Designing a nanobody against a NifU C-terminal domain protein

The target is the NIF system FeS cluster assembly NifU C-terminal domain-containing protein from Campylobacterales.

Target sequence: MSETTTEKVDFDNMSVIQKINAVDKIIDEKIREFLHADGGDLDFIDLKETNGLTDIYISYVGACGSCASSGGTLTSIQRILNGQLETDNIRVYAV

Starting nanobody, with both chains numbered sequentially rather than by an antibody scheme: DVQLVESGGGLVQPGGSLRLSCAASESISSYYLLAWYRQGPGEQRELVAVIQSGGIPHYADSVKGRFTISRDNAKNMVYLLMSNLRPEDTAVYYCNRGRRDPWGQGTQVTVSS

This is the structural model for those sequences.
């Protein structure tokens, strides 16, 4: 039996501060570009943990109101976060 | 955009204490998490403390047990009480909400004998 060292992101075991940093980084690097292309942006409002799930609260801002009302956009943000952070435990809510 | 103005920095000896203040230009909804970041010489800006909408604080491991974040929504203020300061805490400190607002000028904290 051997020990292995993993290089994978271990989001589910991060502290809340680490989770916020990780989510913020992906928002800045992978998500804002889609919104900026449509004249919009988002505010990262809060991050809360519930029994192993990470709830991300955002608010859409800017000129692209139709982007903000799209369920597809929210679903895309959630998919990007889960994919980049290698977890199934992130839920995204627009407030 | 809300303008956030940091103050309270200075030169302090190792083991000393400082309280940083962050004044917002208008009311900030209690809904938003509020945060303190810092950036040391040649380093990237790092998140050191947050206070969630319910008043629950969280801290980076490097400052846990030494720093206390608080908020006074009636005064539109966020505070960072720093105790038992170390030379590695030397940095410009910034406050922000959700990183959408422009960064302020920050307040310099220097821990040196």
């Amino acid at each position: 039996m051997s020990e292995t060292t993993t290089e994978k992101v271990d989001f589910d075991n991060m502290s809340v501060i680490q989770k916020i940093n990780a989510v913020d980084k992906i928002i800045d690097e992978k998500i804002r570009e889609f919104l900026h292309a449509d004249g919009g942006d988002l505010d990262f409002i809060d991050l809360k943990e519930t029994n192993g799930l990470t709830d991300i609260y955002i608010s859409y801002v800017g000129a692209c109101g139709s982007c903000a009302s799209s369920g597809g956009t929210l679903t895309s943000i959630q998919r990007i976060l889960n994919g980049q952070l290698e977890t199934d435990n992130i839920r995204v809510y627009a407030v | 955009d809300v303008q956030l103005v940091e103050s309270g920095g200075g030169l302090v000896q190792p083991g000393g204490s400082l309280r940083l203040s962050c004044a917002a230009s208008e009311s900030i909804s209690s809904y938003y998490l509020l945060a303190w970041y810092r950036q040391g010489p040649g380093e990237q800006r790092e998140l050191v403390a947050v206070i969630q909408s319910g008043g629950i604080p969280h801290y980076a491991d490097s400052v846990k047990g030494r720093f206390t974040i608080s908020r006074d929504n009636a005064k539109n203020m966020v505070y960072l009480l720093m105790s038992n300061l170390r030379p590695e805490d030397t940095a410009v400190y910034y406050c922000n909400r959700g990183r959408r607002d422009p960064w302020g000028q920050g307040t310099q904290v220097t821990v040196s004998s």

Every structure and every effect on binding described here is computed, not measured.

The first mutant carries G98->Y in CDR3, and it ranks worse than the starting nanobody, which remains the reference, meaning the best design so far. Glycine only grazes target D24 and F44, and with tyrosine the complex cannot be modelled reliably. The ring may lack room, or the loop may need the flexibility of glycine.

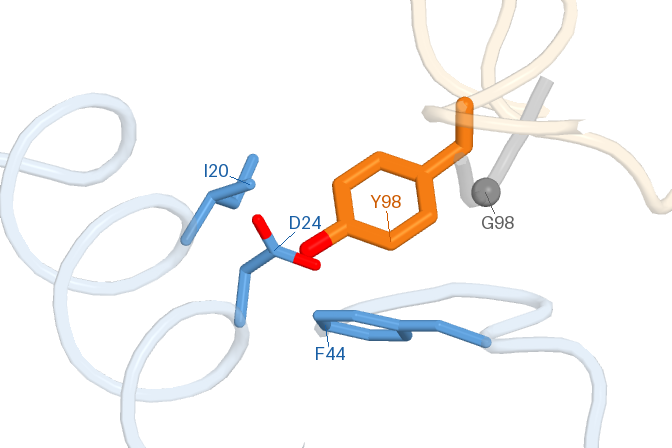
G98->Y beside target I20, D24 and F44, with the old side chain in gray, the new one in orange and target residues in blue. These views use one predicted model apiece and draw its polar contacts as dashes; the description keeps to bonds found in a majority of the models.

Q52->L, in CDR2, leaves computed binding about the same. Glutamine rests against target D46 and hydrogen bonds to the backbone of target L47. Leucine cannot form that bond and only brushes target V16, I20, D46 and L47, while binder L33 loses its contact with target I20. The glutamine bond seems dispensable, but the replacement is not kept.

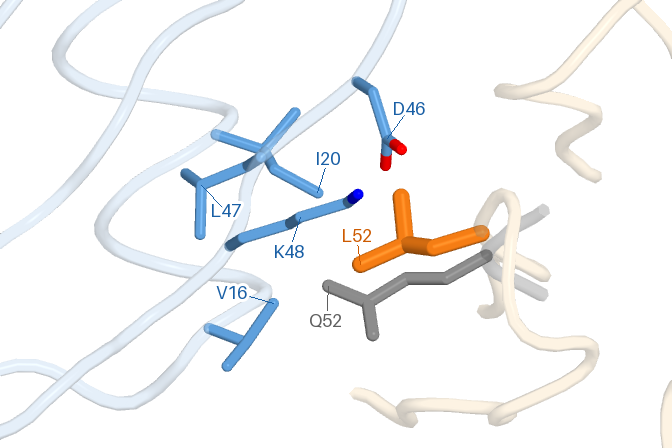
Q52->L with target V16, I20, D46, L47 and K48.

L33->K, in CDR1, gives a large predicted gain. Leucine lies against target I20 and D46, and its backbone hydrogen bonds to the backbone of target I45, in a strand. Lysine keeps all of this, adds contact with target F44 and donates a hydrogen bond to that residue's backbone. Its advantage probably comes from a hydrocarbon stem that can pack as leucine does, joined to an amino group that reaches a backbone carbonyl. This mutant becomes the reference.

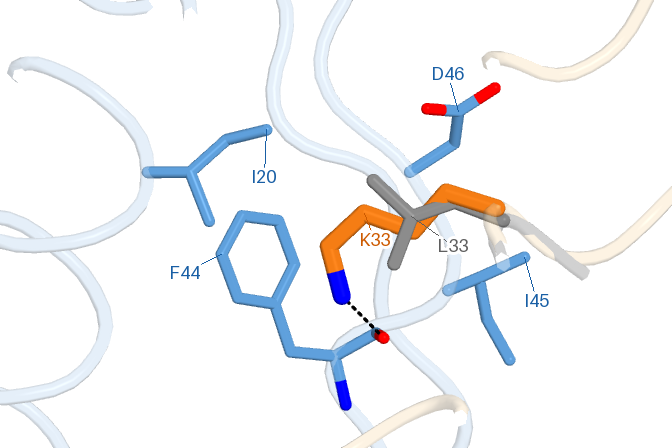
L33->K with target I20, F44, I45 and D46.

With R99->Y in CDR3, computed binding goes down sharply. Arginine lies along target D24 and forms a salt bridge with target D28, both on a helix. Tyrosine settles instead on the target strand at D43, F44 and I45. Binder Y32 loses its hydrogen bond to target D43, although binder K33 gains contact with target I45 and binder R100 gains a salt bridge to target D41. These additions apparently cannot replace a positive charge beside the acidic helix.

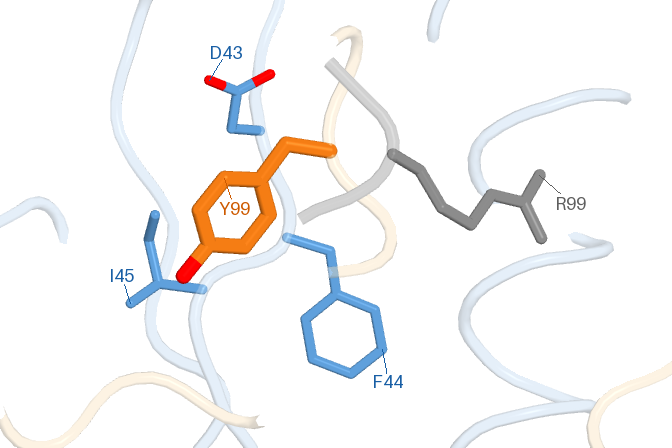
R99->Y with target D43, F44 and I45, the old binder laid onto the new pose.

The mutant with G98->W in CDR3 ranks far worse. In the current reference the glycine has no lasting contact with the target, and tryptophan leaves the binding mode uncertain. Together with the tyrosine result, this suggests that a position without contacts is not necessarily free space for a large ring.

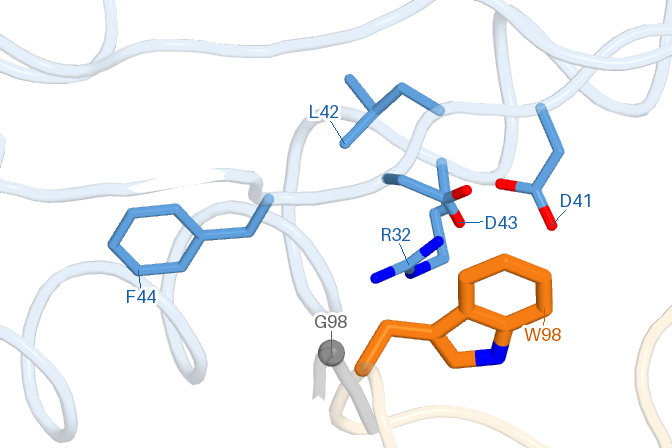
G98->W with target R32, D41, L42, D43 and F44.

Combining V50->Y, S53->R and Y59->I in CDR2 brings a large predicted loss. In the reference, V50 sits against the hydrophobic target residues I17 and I20, the S53 backbone hydrogen bonds to target D46, and Y59 just skims target I17. The mutant has no dependable placement. Tyrosine may crowd the space that valine fills, but the three replacements cannot be judged separately.

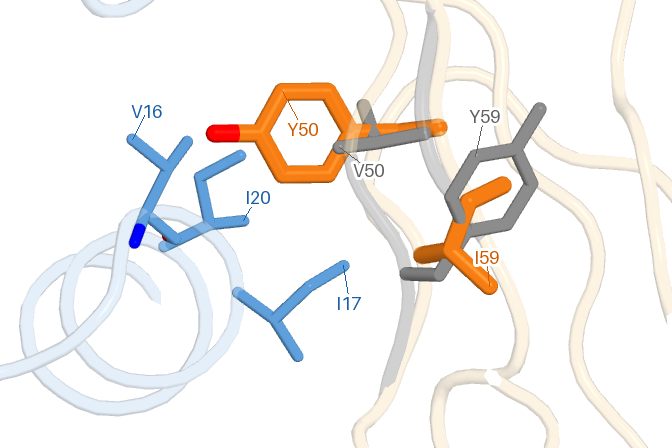
V50->Y and Y59->I with target V16, I17 and I20, the mutant laid onto the earlier design's pose.

K33->I, in CDR1, is predicted to be harmful. Isoleucine retains the backbone pairing with target I45 and touches target I20, F44, I45 and D46, but its side chain cannot hydrogen bond to the F44 backbone. Elsewhere the changes are mixed: binder Q52 and R99 gain hydrogen bonds, while binder L47 and R100 lose some packing. Since leucine and isoleucine both fall short of lysine, hydrophobic contact alone seems insufficient here.

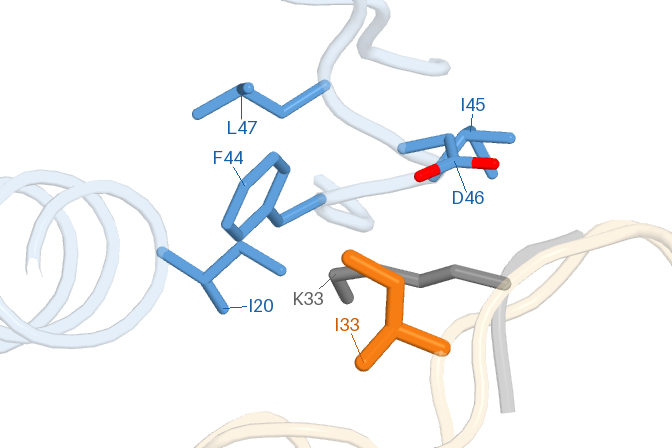
K33->I with target I20, F44, I45, D46 and L47.

The next mutant combines Y31->I, Y32->W and L34->M in CDR1, and computed binding goes up. Where Y31 only brushes target I45 and D46, I31 sits properly against I45. W32 covers target D43 and I45 as tyrosine does, though without the hydrogen bond to D43. Neither leucine nor methionine at binder position 34 makes steady target contact. Binder K33 now also touches target I45, so better burial of that hydrophobic side chain is a plausible explanation, although no single replacement can take the credit. All three are carried forward.

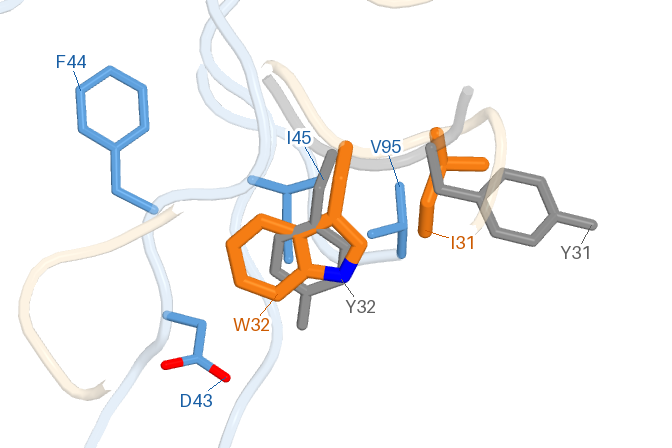
Y31->I and Y32->W with target D43, F44, I45 and V95.

S53->N in CDR2, together with R99->T and R100->N in CDR3, is expected to hurt badly. N53 keeps the backbone hydrogen bond to target D46 but loses the serine's side-chain bonds to target D46 and K48. In the reference, R99 forms salt bridges with target D24 and D28, and R100 with target D43. Both neutral replacements hydrogen bond to target R32, and N100 also to D43. Although the mutant removes the like-charge approach of binder R100 to target R32, the lost salt bridges and serine bonds probably matter more.

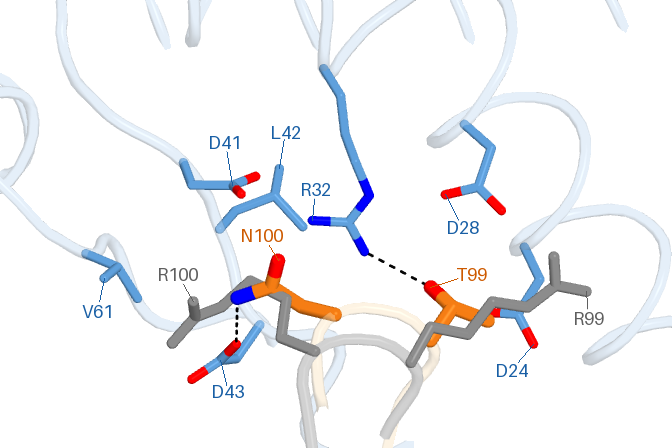
R99->T and R100->N with target D24, D28, R32, D41, D43 and V61.

With K33->R in CDR1 and R99->D and R100->E in CDR3, the design ranks far worse. No trustworthy complex emerges, so only the old contacts offer guidance. Negative side chains replace the arginines that pair with target D24, D28 and D43, which makes repulsion likely. The bulkier tip of R33 may also fit poorly where lysine meets the backbone of target F44, but its effect is not isolated.

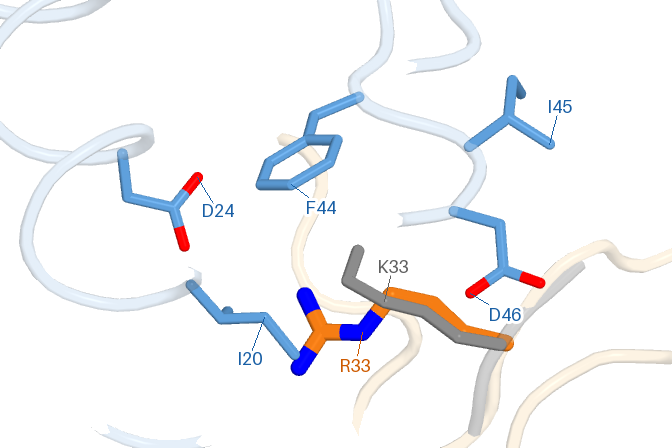
K33->R with target I20, D24, F44, I45 and D46, the mutant laid onto the earlier design's pose.

Pairing K33->H in CDR1 with R99->K in CDR3 produces a large predicted loss. Histidine stays against target F44, I45 and D46 and keeps the backbone pairing, but loses contact with target I20 and the hydrogen bond to F44. K99 hardly reaches target D24 and forms no salt bridge, and binder R100 loses contact with target D41. Either replacement could be responsible, and the model shows that conserving a charge need not conserve its interactions.

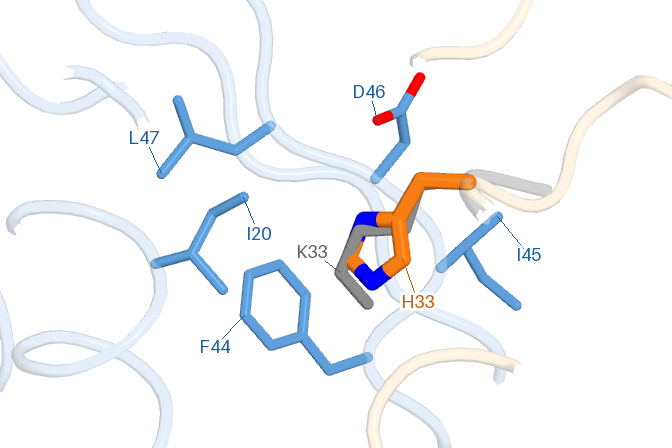
K33->H with target I20, F44, I45, D46 and L47.

H58->S, in CDR2, is predicted to be harmless, ranking level with the reference. Histidine leans on target V16 and I17, whereas the smaller serine touches only V16. The ring appears to contribute little on balance, and the reference is unchanged.

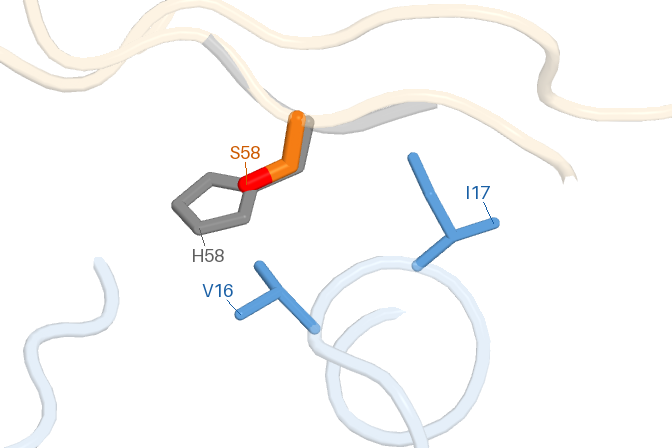
H58->S with target V16 and I17.

After Q52->V in CDR2, computed binding holds roughly steady. Valine still touches target D46 but gives up the hydrogen bond to the backbone of target L47, and binder S53 loses its bond to target K48. Neither bond appears essential, yet valine offers no net advantage and is not adopted.

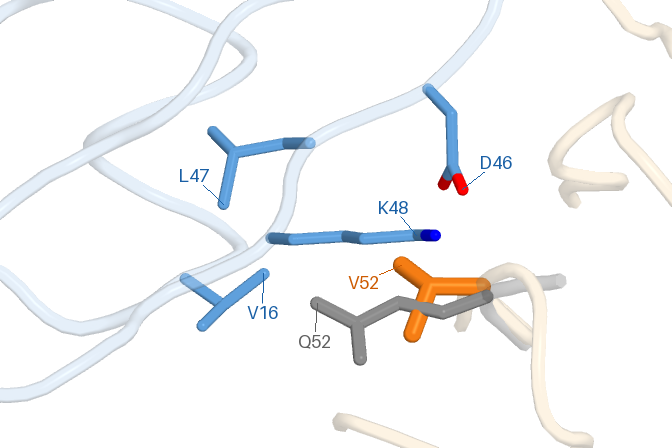
Q52->V with target V16, D46, L47 and K48.

K33->N in CDR1 with S53->D in CDR2 is predicted to be very harmful. Asparagine keeps the backbone pairing with target I45 and hydrogen bonds to target D46, but loses the packing against target I20, F44 and I45 and the bond to the F44 backbone. D53 loses the serine's hydrogen bonds and brings a negative charge near target D46. Other contacts rearrange: binder Y37 and Q52 gain hydrogen bonds and binder R97 pairs with target D43, while binder R99 loses its salt bridge to target D28. Both the short reach of asparagine and repulsion between the acids may contribute.

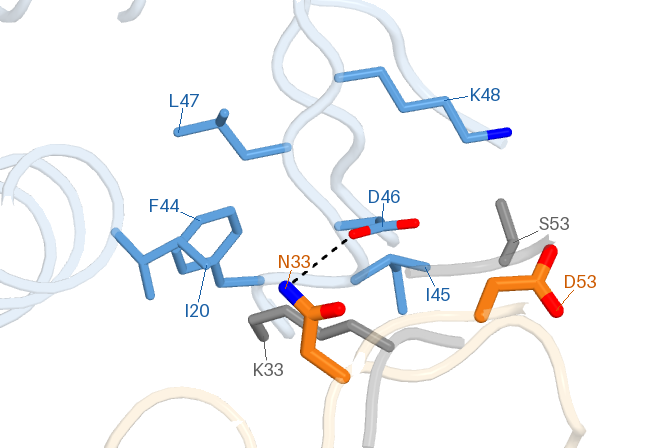
K33->N and S53->D with target I20, F44, I45, D46, L47 and K48.

K33->P, in CDR1, sends computed binding far down. Proline has no backbone NH to donate, and the hydrogen bonds to the backbone of target F44 and I45 both disappear. The nanobody shifts, leaving P33 against target D43, I45 and S59. Binder I31, W32 and L47 lose their contacts with target I45, D43 and I20 respectively, though binder R97 gains a salt bridge to target D43. Binder position 33 thus seems to hold the surrounding interface in register.

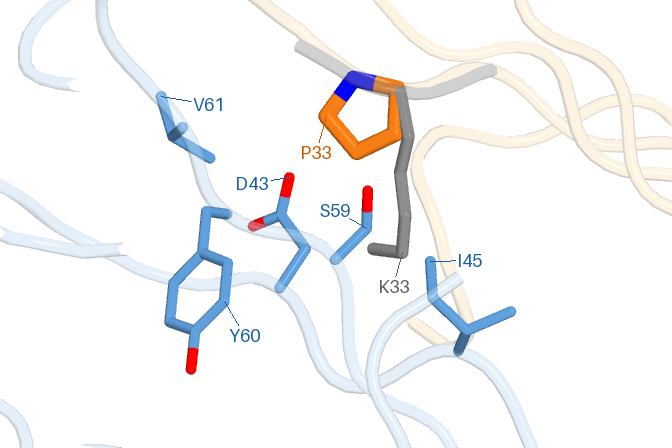
K33->P with target D43, I45, S59, Y60 and V61, the old binder laid onto the new pose.

Q52->L and H58->S, made together in CDR2, yield a mutant that ranks better. Leucine trades the glutamine's contact with target D46 and its bond to the target L47 backbone for hydrophobic contact with target V16 and L47. Serine touches target V16 and I17 and adds a hydrogen bond to the I17 backbone, while binder S53 loses its bond to target K48. Each replacement is neutral alone, although the single Q52->L mutant comes from the starting nanobody. Perhaps the smaller serine lets the target helix settle against the leucine. Both are kept.

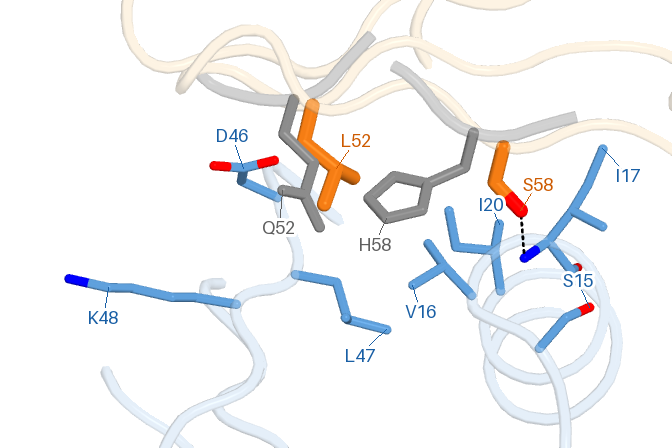
Q52->L and H58->S with target V16, I17, I20, D46, L47 and K48.

This last mutant is the best design overall. It carries Y31->I, Y32->W, L33->K, L34->M, Q52->L and H58->S, ranks far better than the start, and has a confidently predicted interface.

Final sequence: DVQLVESGGGLVQPGGSLRLSCAASESISSIWKMAWYRQGPGEQRELVAVILSGGIPSYADSVKGRFTISRDNAKNMVYLLMSNLRPEDTAVYYCNRGRRDPWGQGTQVTVSS

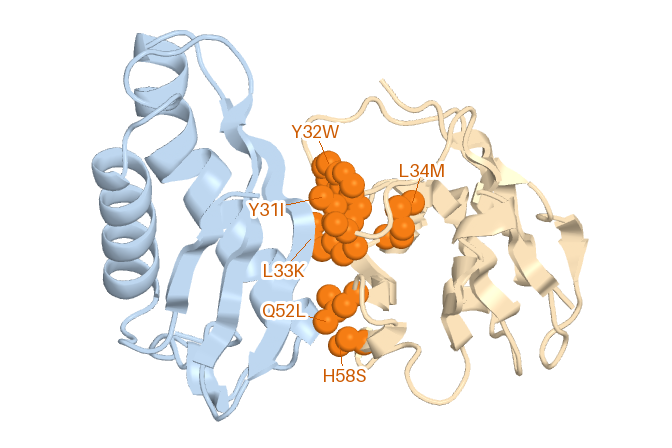
The whole final complex, with the target in pale blue, the binder in pale orange and the side chains that differ from the start as orange spheres.

Against this target, the predictions favor above all a lysine at binder position 33. Its backbone pairs with target I45, its side chain packs among target I20, F44, I45 and D46, and its tip hydrogen bonds to the F44 backbone. Beside it they favor hydrophobic cover for target I45, supplied by binder I31 and W32, which are tested only as a set with M34.

The hydrophobic patch at target V16, I17 and I20 is predicted to suit aliphatic partners: binder L47 in the framework, V50, and L52 when accompanied by the small, polar S58. Binder S53 supplies hydrogen bonds to target D46. For the acidic surface, the predictions favor arginines at binder positions 99 and 100, the first facing target D24 and D28 and the second facing target D43.

The predictions argue against large aromatic residues at binder positions 98 and 99, and against proline or a purely aliphatic side chain at 33. With less certainty, because the evidence comes from combined replacements, they also disfavor neutralizing or reversing the charges at binder positions 99 and 100, enlarging V50, and replacing S53.